Mutating a minibinder against Streptomyces translationally-controlled tumor protein

The target was translationally-controlled tumor protein from Streptomyces: MIVYYDIFSGDEMVSDGFPLKETGPFLEVECQMIPDGGSMATGQADEMQTVVNDVVRAHRLEQTTLHKKEYVTHLRTYVKSLEKAVQERGDQDMQEWNAAMTKATKEIVDSFEDWEFYVGESNDPNAMVVLLGMREDDTSFIRVFKDGLKTKA

The starting design was a 78-residue minibinder: SLEEFVGVLERIYDAESAEERERAVDEALRMLRAGDRESLERAREAVAELRAEYEGKAPPSHMRAARFIAEVIEVNLQ

Predicted structure:
Amino acid sequence: MIVYYDIFSGDEMVSDGFPLKETGPFLEVECQMIPDGGSMATGQADEMQTVVNDVVRAHRLEQTTLHKKEYVTHLRTYVKSLEKAVQERGDQDMQEWNAAMTKATKEIVDSFEDWEFYVGESNDPNAMVVLLGMREDDTSFIRVFKDGLKTKA
Amino acid sequence: SLEEFVGVLERIYDAESAEERERAVDEALRMLRAGDRESLERAREAVAELRAEYEGKAPPSHMRAARFIAEVIEVNLQ
Repeated sequence: MIVYYDIFSGDEMVSDGFPLKETGPFLEVECQMIPDGGSMATGQADEMQTVVNDVVRAHRLEQTTLHKKEYVTHLRTYVKSLEKAVQERGDQDMQEWNAAMTKATKEIVDSFEDWEFYVGESNDPNAMVVLLGMREDDTSFIRVFKDGLKTKA
Repeated sequence: SLEEFVGVLERIYDAESAEERERAVDEALRMLRAGDRESLERAREAVAELRAEYEGKAPPSHMRAARFIAEVIEVNLQ
């Protein structure tokens, strides 16, 4: 199992223990809702069980609520930091990278109300904000910026 | 009551902000916690009916929040 970590925080983000695919600048991960653990008594107030996203639990992601302005501010700063990291790697055409990221970030912001937001375990304010969305078939998926990830083997 | 629960579900679908949506989700969960098995079975039917009514009419985030409620009900009926 390969775990992908945030390049800035070192937090776990996603892994190939779940179905992955690249979509432009993104890596997308298919999710399932699973019981939040433990046995429970049916219909009793103190024993009611909730559900959790399997990828979120596996990698200890934490849900956060953001206003659009807060997210846009973070995203702008995050993309600048990511641009610097990608440029230092020296393995991509930065003009093409920036064009792709401009399109990608506009798409997210234009569809802001469609996303739920998660952060890594450390709650590092400089880390990637993880997106949770829904497919047309009512299944959930996580979306992350692939260039903001690293592996440790 | 079931009528109150349906009203809360409608607030999930009609929410104008993430904060409003999350408050409605929390209220729905509180109502489910207070109920017995029969109440959960009736809630399951109400959720299915409202989902059918709102399909294609609410944003994906709202549909997902309502789906979360459906999943909680299913887990607690099994």

All structures and effects on binding described here were computed, and none was measured.

1. Leu32Thr, in the binder's second helix, scored below the starting design, which remained the running best. Neither had a reliable position on the target, so contacts could not explain the drop. Threonine is less hydrophobic than leucine and a poorer helix former, which may have mattered.

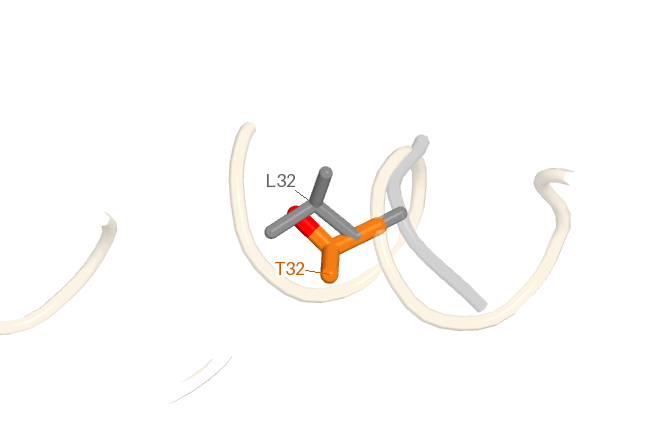
Leu32Thr, with the old binder laid onto the new pose, the old side chain gray and the new one orange; target residues, otherwise blue, are too distant to appear. These views use one predicted model apiece and draw its polar contacts as dashes; only those that persist from model to model count as bonds in the text.

2. Glu22Gln left predicted affinity about the same. Removing this negative charge from the second helix still produced no well-defined complex, and the starting design was kept.

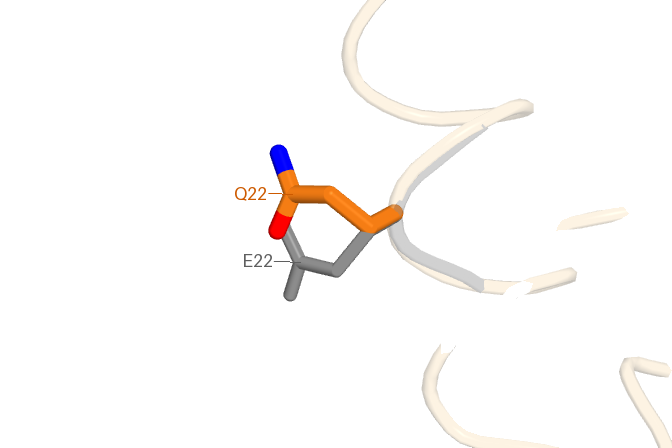
Glu22Gln, with the old binder superimposed on the new pose and no target residue in range.

3. Met63Arg raised predicted affinity sharply and became the running best. With methionine at this fourth-helix position, the binder had no dependable placement. The arginine lay against target Met134 and Asp138, formed a salt bridge with Asp138 and hydrogen-bonded to the backbone of target Arg135. Its long aliphatic stem and charged tip probably anchored the helix where a hydrophobic side chain and a carboxylate sat close together.

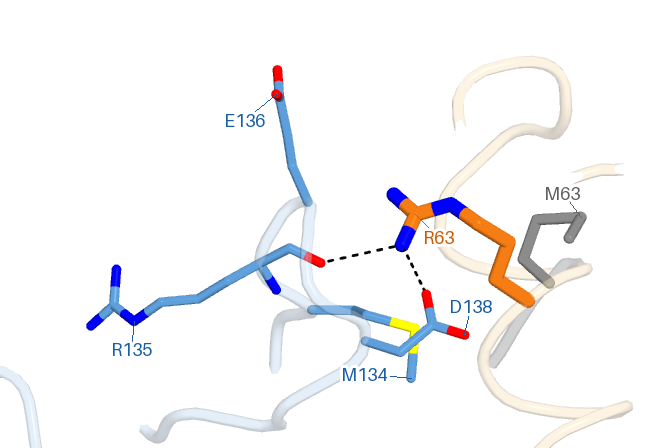
Met63Arg with target Met134, Arg135, Glu136 and Asp138.

4. Glu71Trp was predicted to weaken binding and was dropped. Both side chains, further along the fourth helix, rested on target Met33 and Val51. Binder Arg51 gained packing on target Asp138, as did binder Val72 on target Val51, but Asp138 lost its packing with binder Arg63 and its backbone hydrogen bond from binder Arg67. The bulky indole may have shifted the helix.

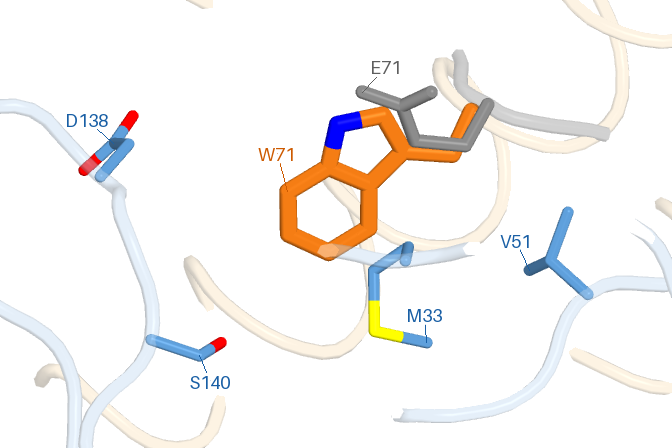
Glu71Trp with target Met33, Val51, Asp138 and Ser140.

5. Val72Ile scored level with the running best and was not kept. In the fourth helix, valine had touched target Met48, while isoleucine also reached Met40, Thr50 and Val51. Covering more of this largely hydrophobic patch brought no clear predicted benefit.

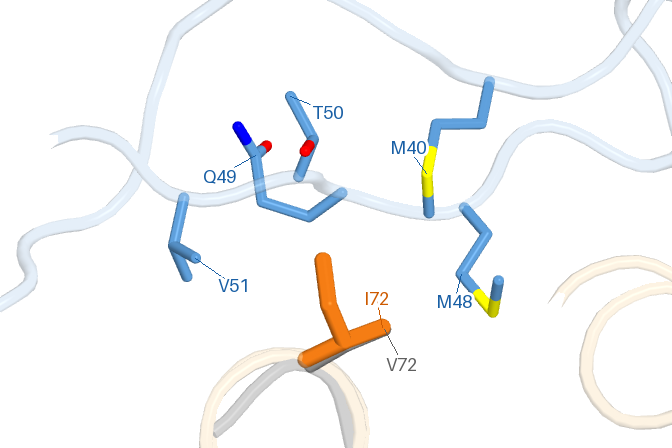
Val72Ile with target Met40, Met48, Gln49, Thr50 and Val51.

6. Glu71Ser scored above the running best and replaced it. Serine kept the glutamate's contacts with target Met33 and Val51, while binder Arg51 settled against target Asp138 and binder Val72 against target Val51. Tryptophan had produced those same gains, so they were an incomplete explanation. A small, uncharged residue probably fitted this nonpolar spot better than either a carboxylate or a large ring.

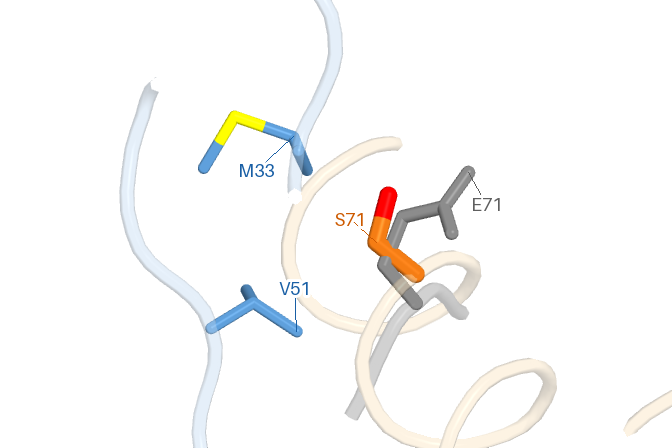
Glu71Ser beside target Met33 and Val51.

7. His62Asn made no appreciable difference to predicted affinity, and histidine stayed. Neither side chain engaged the target consistently from this fourth-helix position. Binder Ser61 gained a hydrogen bond to the backbone of target Glu113, and binder Arg64 met target Leu132, without evident benefit.

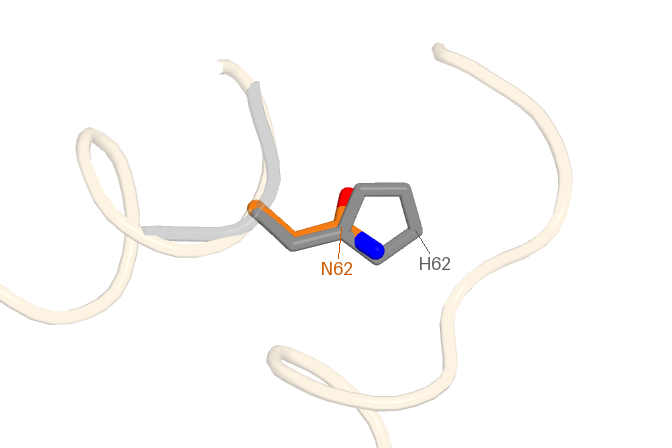
His62Asn, with no target residue near enough to show.

8. With Arg63Gln, predicted affinity fell steeply, and the mutant was discarded. Glutamine had no persistent target contact, giving up the arginine's salt bridge, backbone hydrogen bond and packing. Its neighbours rearranged too: binder Pro60 and Arg64 picked up target Glu113, while Arg64 left target Met134. A shorter, neutral side chain apparently could not hold this part of the interface in place.

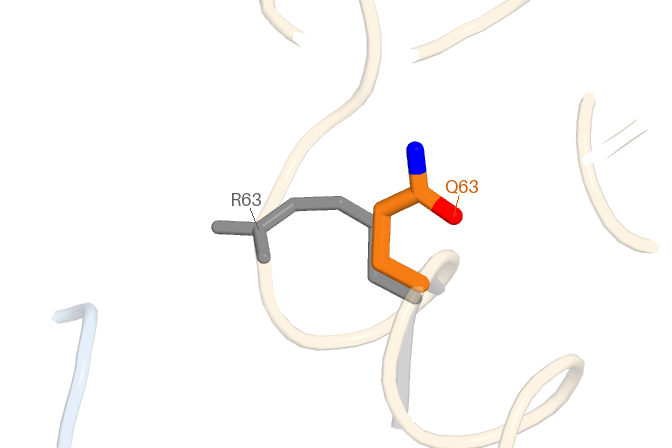
Arg63Gln, with the old binder overlaid on the new pose and no target residue close enough to draw.

9. Arg51His + Pro60Gln + Val72Ala scored far below the running best and was set aside. In the binder's third helix, His51 offered target Asp138 a hydrogen bond in place of a salt bridge and packing, and lost the bond to the backbone of target Asp137. In the fourth, Gln60 kept the proline's contact with target Asp114 and added packing and a backbone hydrogen bond at Met134, while binder Ala72 only grazed the patch around target Met48 and Val51. Binder Arg63 also lost its bond to target Arg135. Both ends of the interface seemed to suffer, but no single mutation could be blamed.

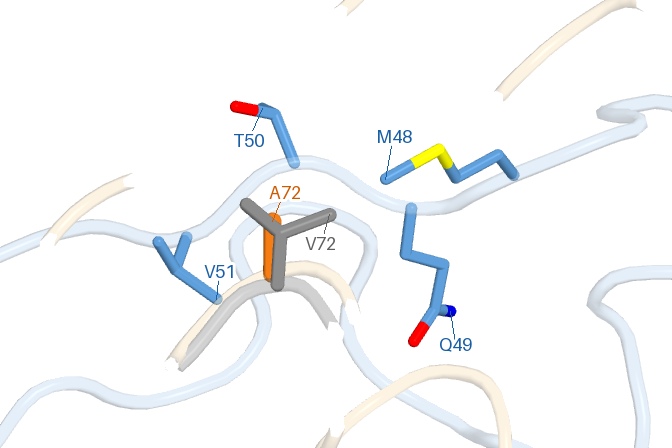
Val72Ala with target Met48, Gln49, Thr50 and Val51.

10. Asn76Tyr was predicted to weaken binding greatly and went no further. Near the end of the fourth helix, asparagine had lain against target Met48 and Gln49 and hydrogen-bonded to the Gln49 backbone. Tyrosine kept only the Met48 contact, and binder Leu32 came away from that methionine. The site probably needed a compact amide able to meet the backbone at short range.

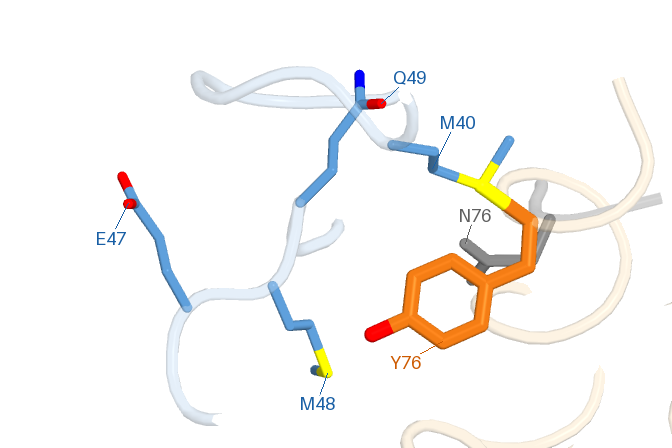
Asn76Tyr with target Met40, Glu47, Met48 and Gln49.

11. Glu55Arg + Arg67Lys + Val72Ile was predicted to strengthen binding and became the running best. In a binder loop, Glu55 had made no lasting contact, whereas Arg55 lay along target Asp137 and Asp138 and formed a salt bridge with the latter. Binder Arg67 had only brushed target Met134 and Asp138; lysine packed against Met134 and hydrogen-bonded to target Ser140 and the Asp138 backbone. Binder Ile72 added target Met40 and Thr50 to the valine's contacts, while binder Arg51 lost its packing on Asp138 but kept its salt bridge. Val72Ile alone had been neutral in an earlier background, which pointed toward the changes around the target's acidic loop, though neither was tested alone.

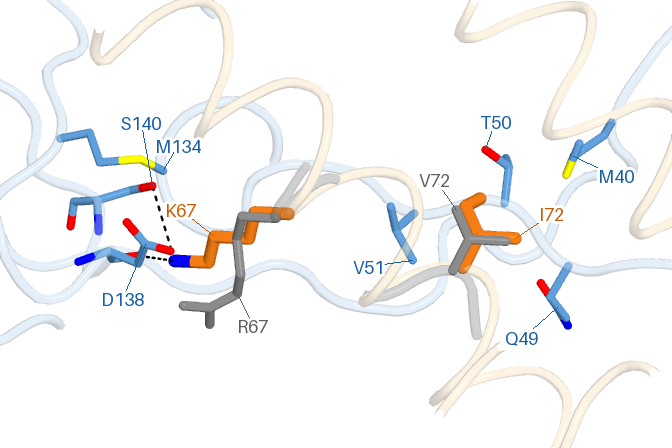
Val72Ile and Arg67Lys with target Met40, Gln49, Thr50, Val51, Met134, Asp138 and Ser140.

12. Arg63Glu scored far below the new running best, so arginine stayed. Glutamate still touched target Met134 but lost the interactions with Arg135 and Asp138, and binder Arg55 lost its own salt bridge to Asp138. Placing a carboxylate beside the target's acidic loop probably added repulsion to the loss of the anchor.

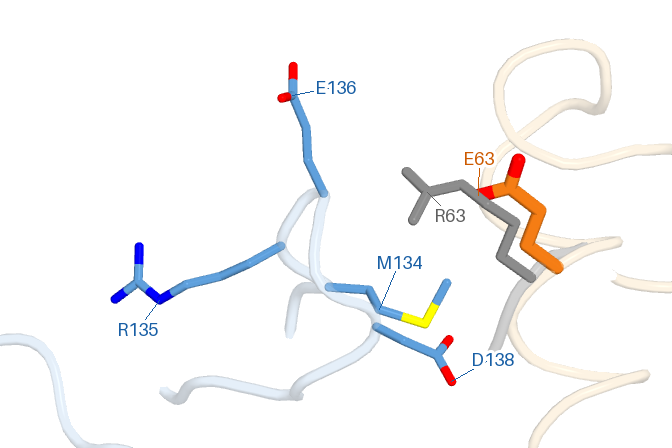
Arg63Glu with target Met134, Arg135, Glu136 and Asp138.

13. Arg63Gln, repeated in this background, again lowered predicted affinity sharply and was rejected. Of the arginine's partners only target Met134 remained, and binder Arg55 slipped off target Asp137. Merely neutralizing position 63 was thus very costly, suggesting that the added arginine at 55 could not stand in for it.

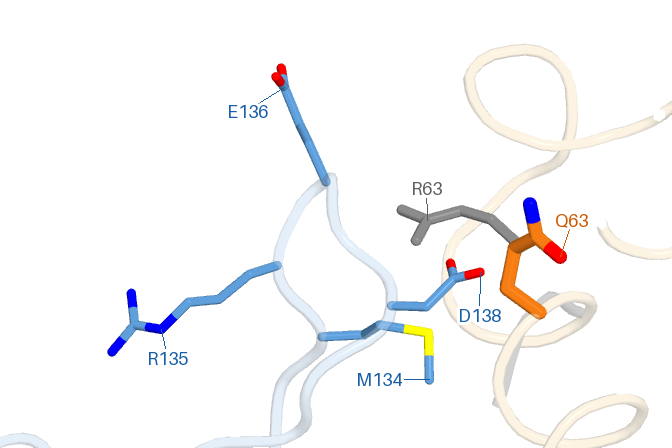
Arg63Gln with target Met134, Arg135, Glu136 and Asp138.

14. Arg33Glu scored about the same as the running best and was not adopted. From the second helix, arginine had contacted target Gln44 and Met48, with a hydrogen bond to Gln44. Glutamate kept Met48 and exchanged Gln44 for target Met40 and Thr42. All these partners were uncharged, which may explain why charge reversal was tolerated here.

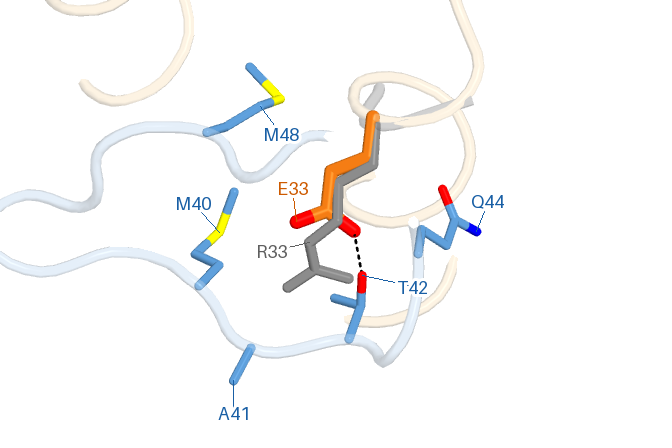
Arg33Glu with target Met40, Ala41, Thr42, Gln44 and Met48.

15. Ile72Phe left predicted affinity essentially unchanged, and isoleucine was retained. The ring stayed on target Met48 and Thr50 but traded Met40 and Val51 for Gln49. Among other shifts, target Met48 gained binder Leu40 and lost binder Leu32. This patch seemed able to accommodate a larger hydrophobic residue without rewarding it.

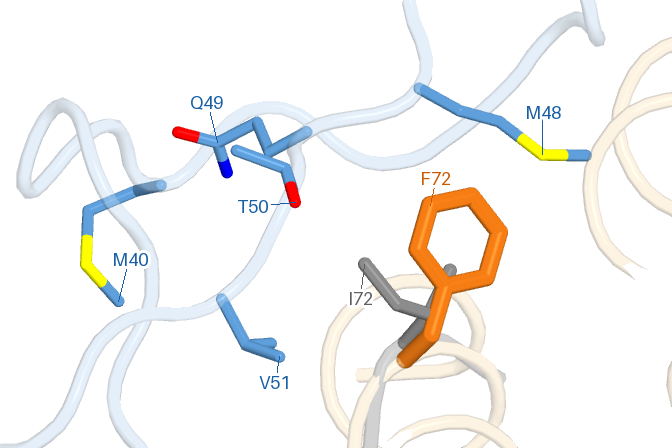
Ile72Phe with target Met40, Met48, Gln49, Thr50 and Val51.

16. Arg51Asn + Arg55Lys + Lys67Tyr brought a large fall in predicted affinity, and the running best stood. Binder Asn51 had no stable contact and Lys55 only skimmed target Asp138, so the salt bridges from those positions disappeared. Binder Tyr67 lay against target Met134 and Asp138 and hydrogen-bonded to the aspartate, but lacked the lysine's bonds to its backbone and to target Ser140. Poorer charge pairing was a likely cause, although the mutations could not be separated.

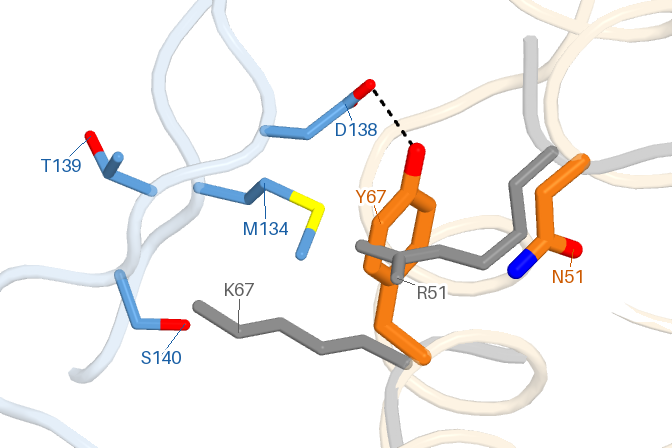
Lys67Tyr and Arg51Asn with target Met134, Asp138, Thr139 and Ser140.

The best design overall was mutant 11, which scored far above the start and had a confidently modelled interface. It carried Glu55Arg + Met63Arg + Arg67Lys + Glu71Ser + Val72Ile.

Its sequence was: SLEEFVGVLERIYDAESAEERERAVDEALRMLRAGDRESLERAREAVAELRAEYRGKAPPSHRRAAKFIASIIEVNLQ

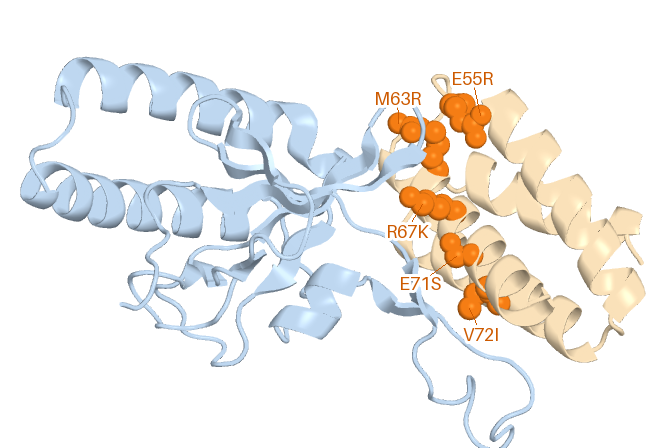
The whole final complex, with the target pale blue, the binder pale orange and side chains that differ from the start as orange spheres.

Above all, the predictions favored positive charge around target Asp138. Binder Arg63 was the clearest requirement, combining a salt bridge, a backbone hydrogen bond and packing on target Met134. Binder Arg51, Arg55 and Lys67 surrounded the same aspartate, though they were only ever mutated in combinations. Binder Arg64 paired with target Glu116 nearby, but its importance was untested.

At the other end of the fourth helix, the predictions favored a close fit to target Met33, Met48 and Val51. On the binder, that meant a small, neutral serine at 71, a hydrophobic residue at 72, where valine, isoleucine and phenylalanine all served, and asparagine at 76 to reach the backbone of target Gln49. Binder Leu32, Phe68 and Val75 added nonpolar contacts around them.

The predictions argued against glutamine or glutamate at binder position 63 and large aromatic rings at 71 or 76. Less certainly, they also disfavored removing the arginines at 51 and 55 or shrinking 72 to alanine. Extra contacts alone often left predicted affinity unchanged; matching charge and size to each site appeared to matter more.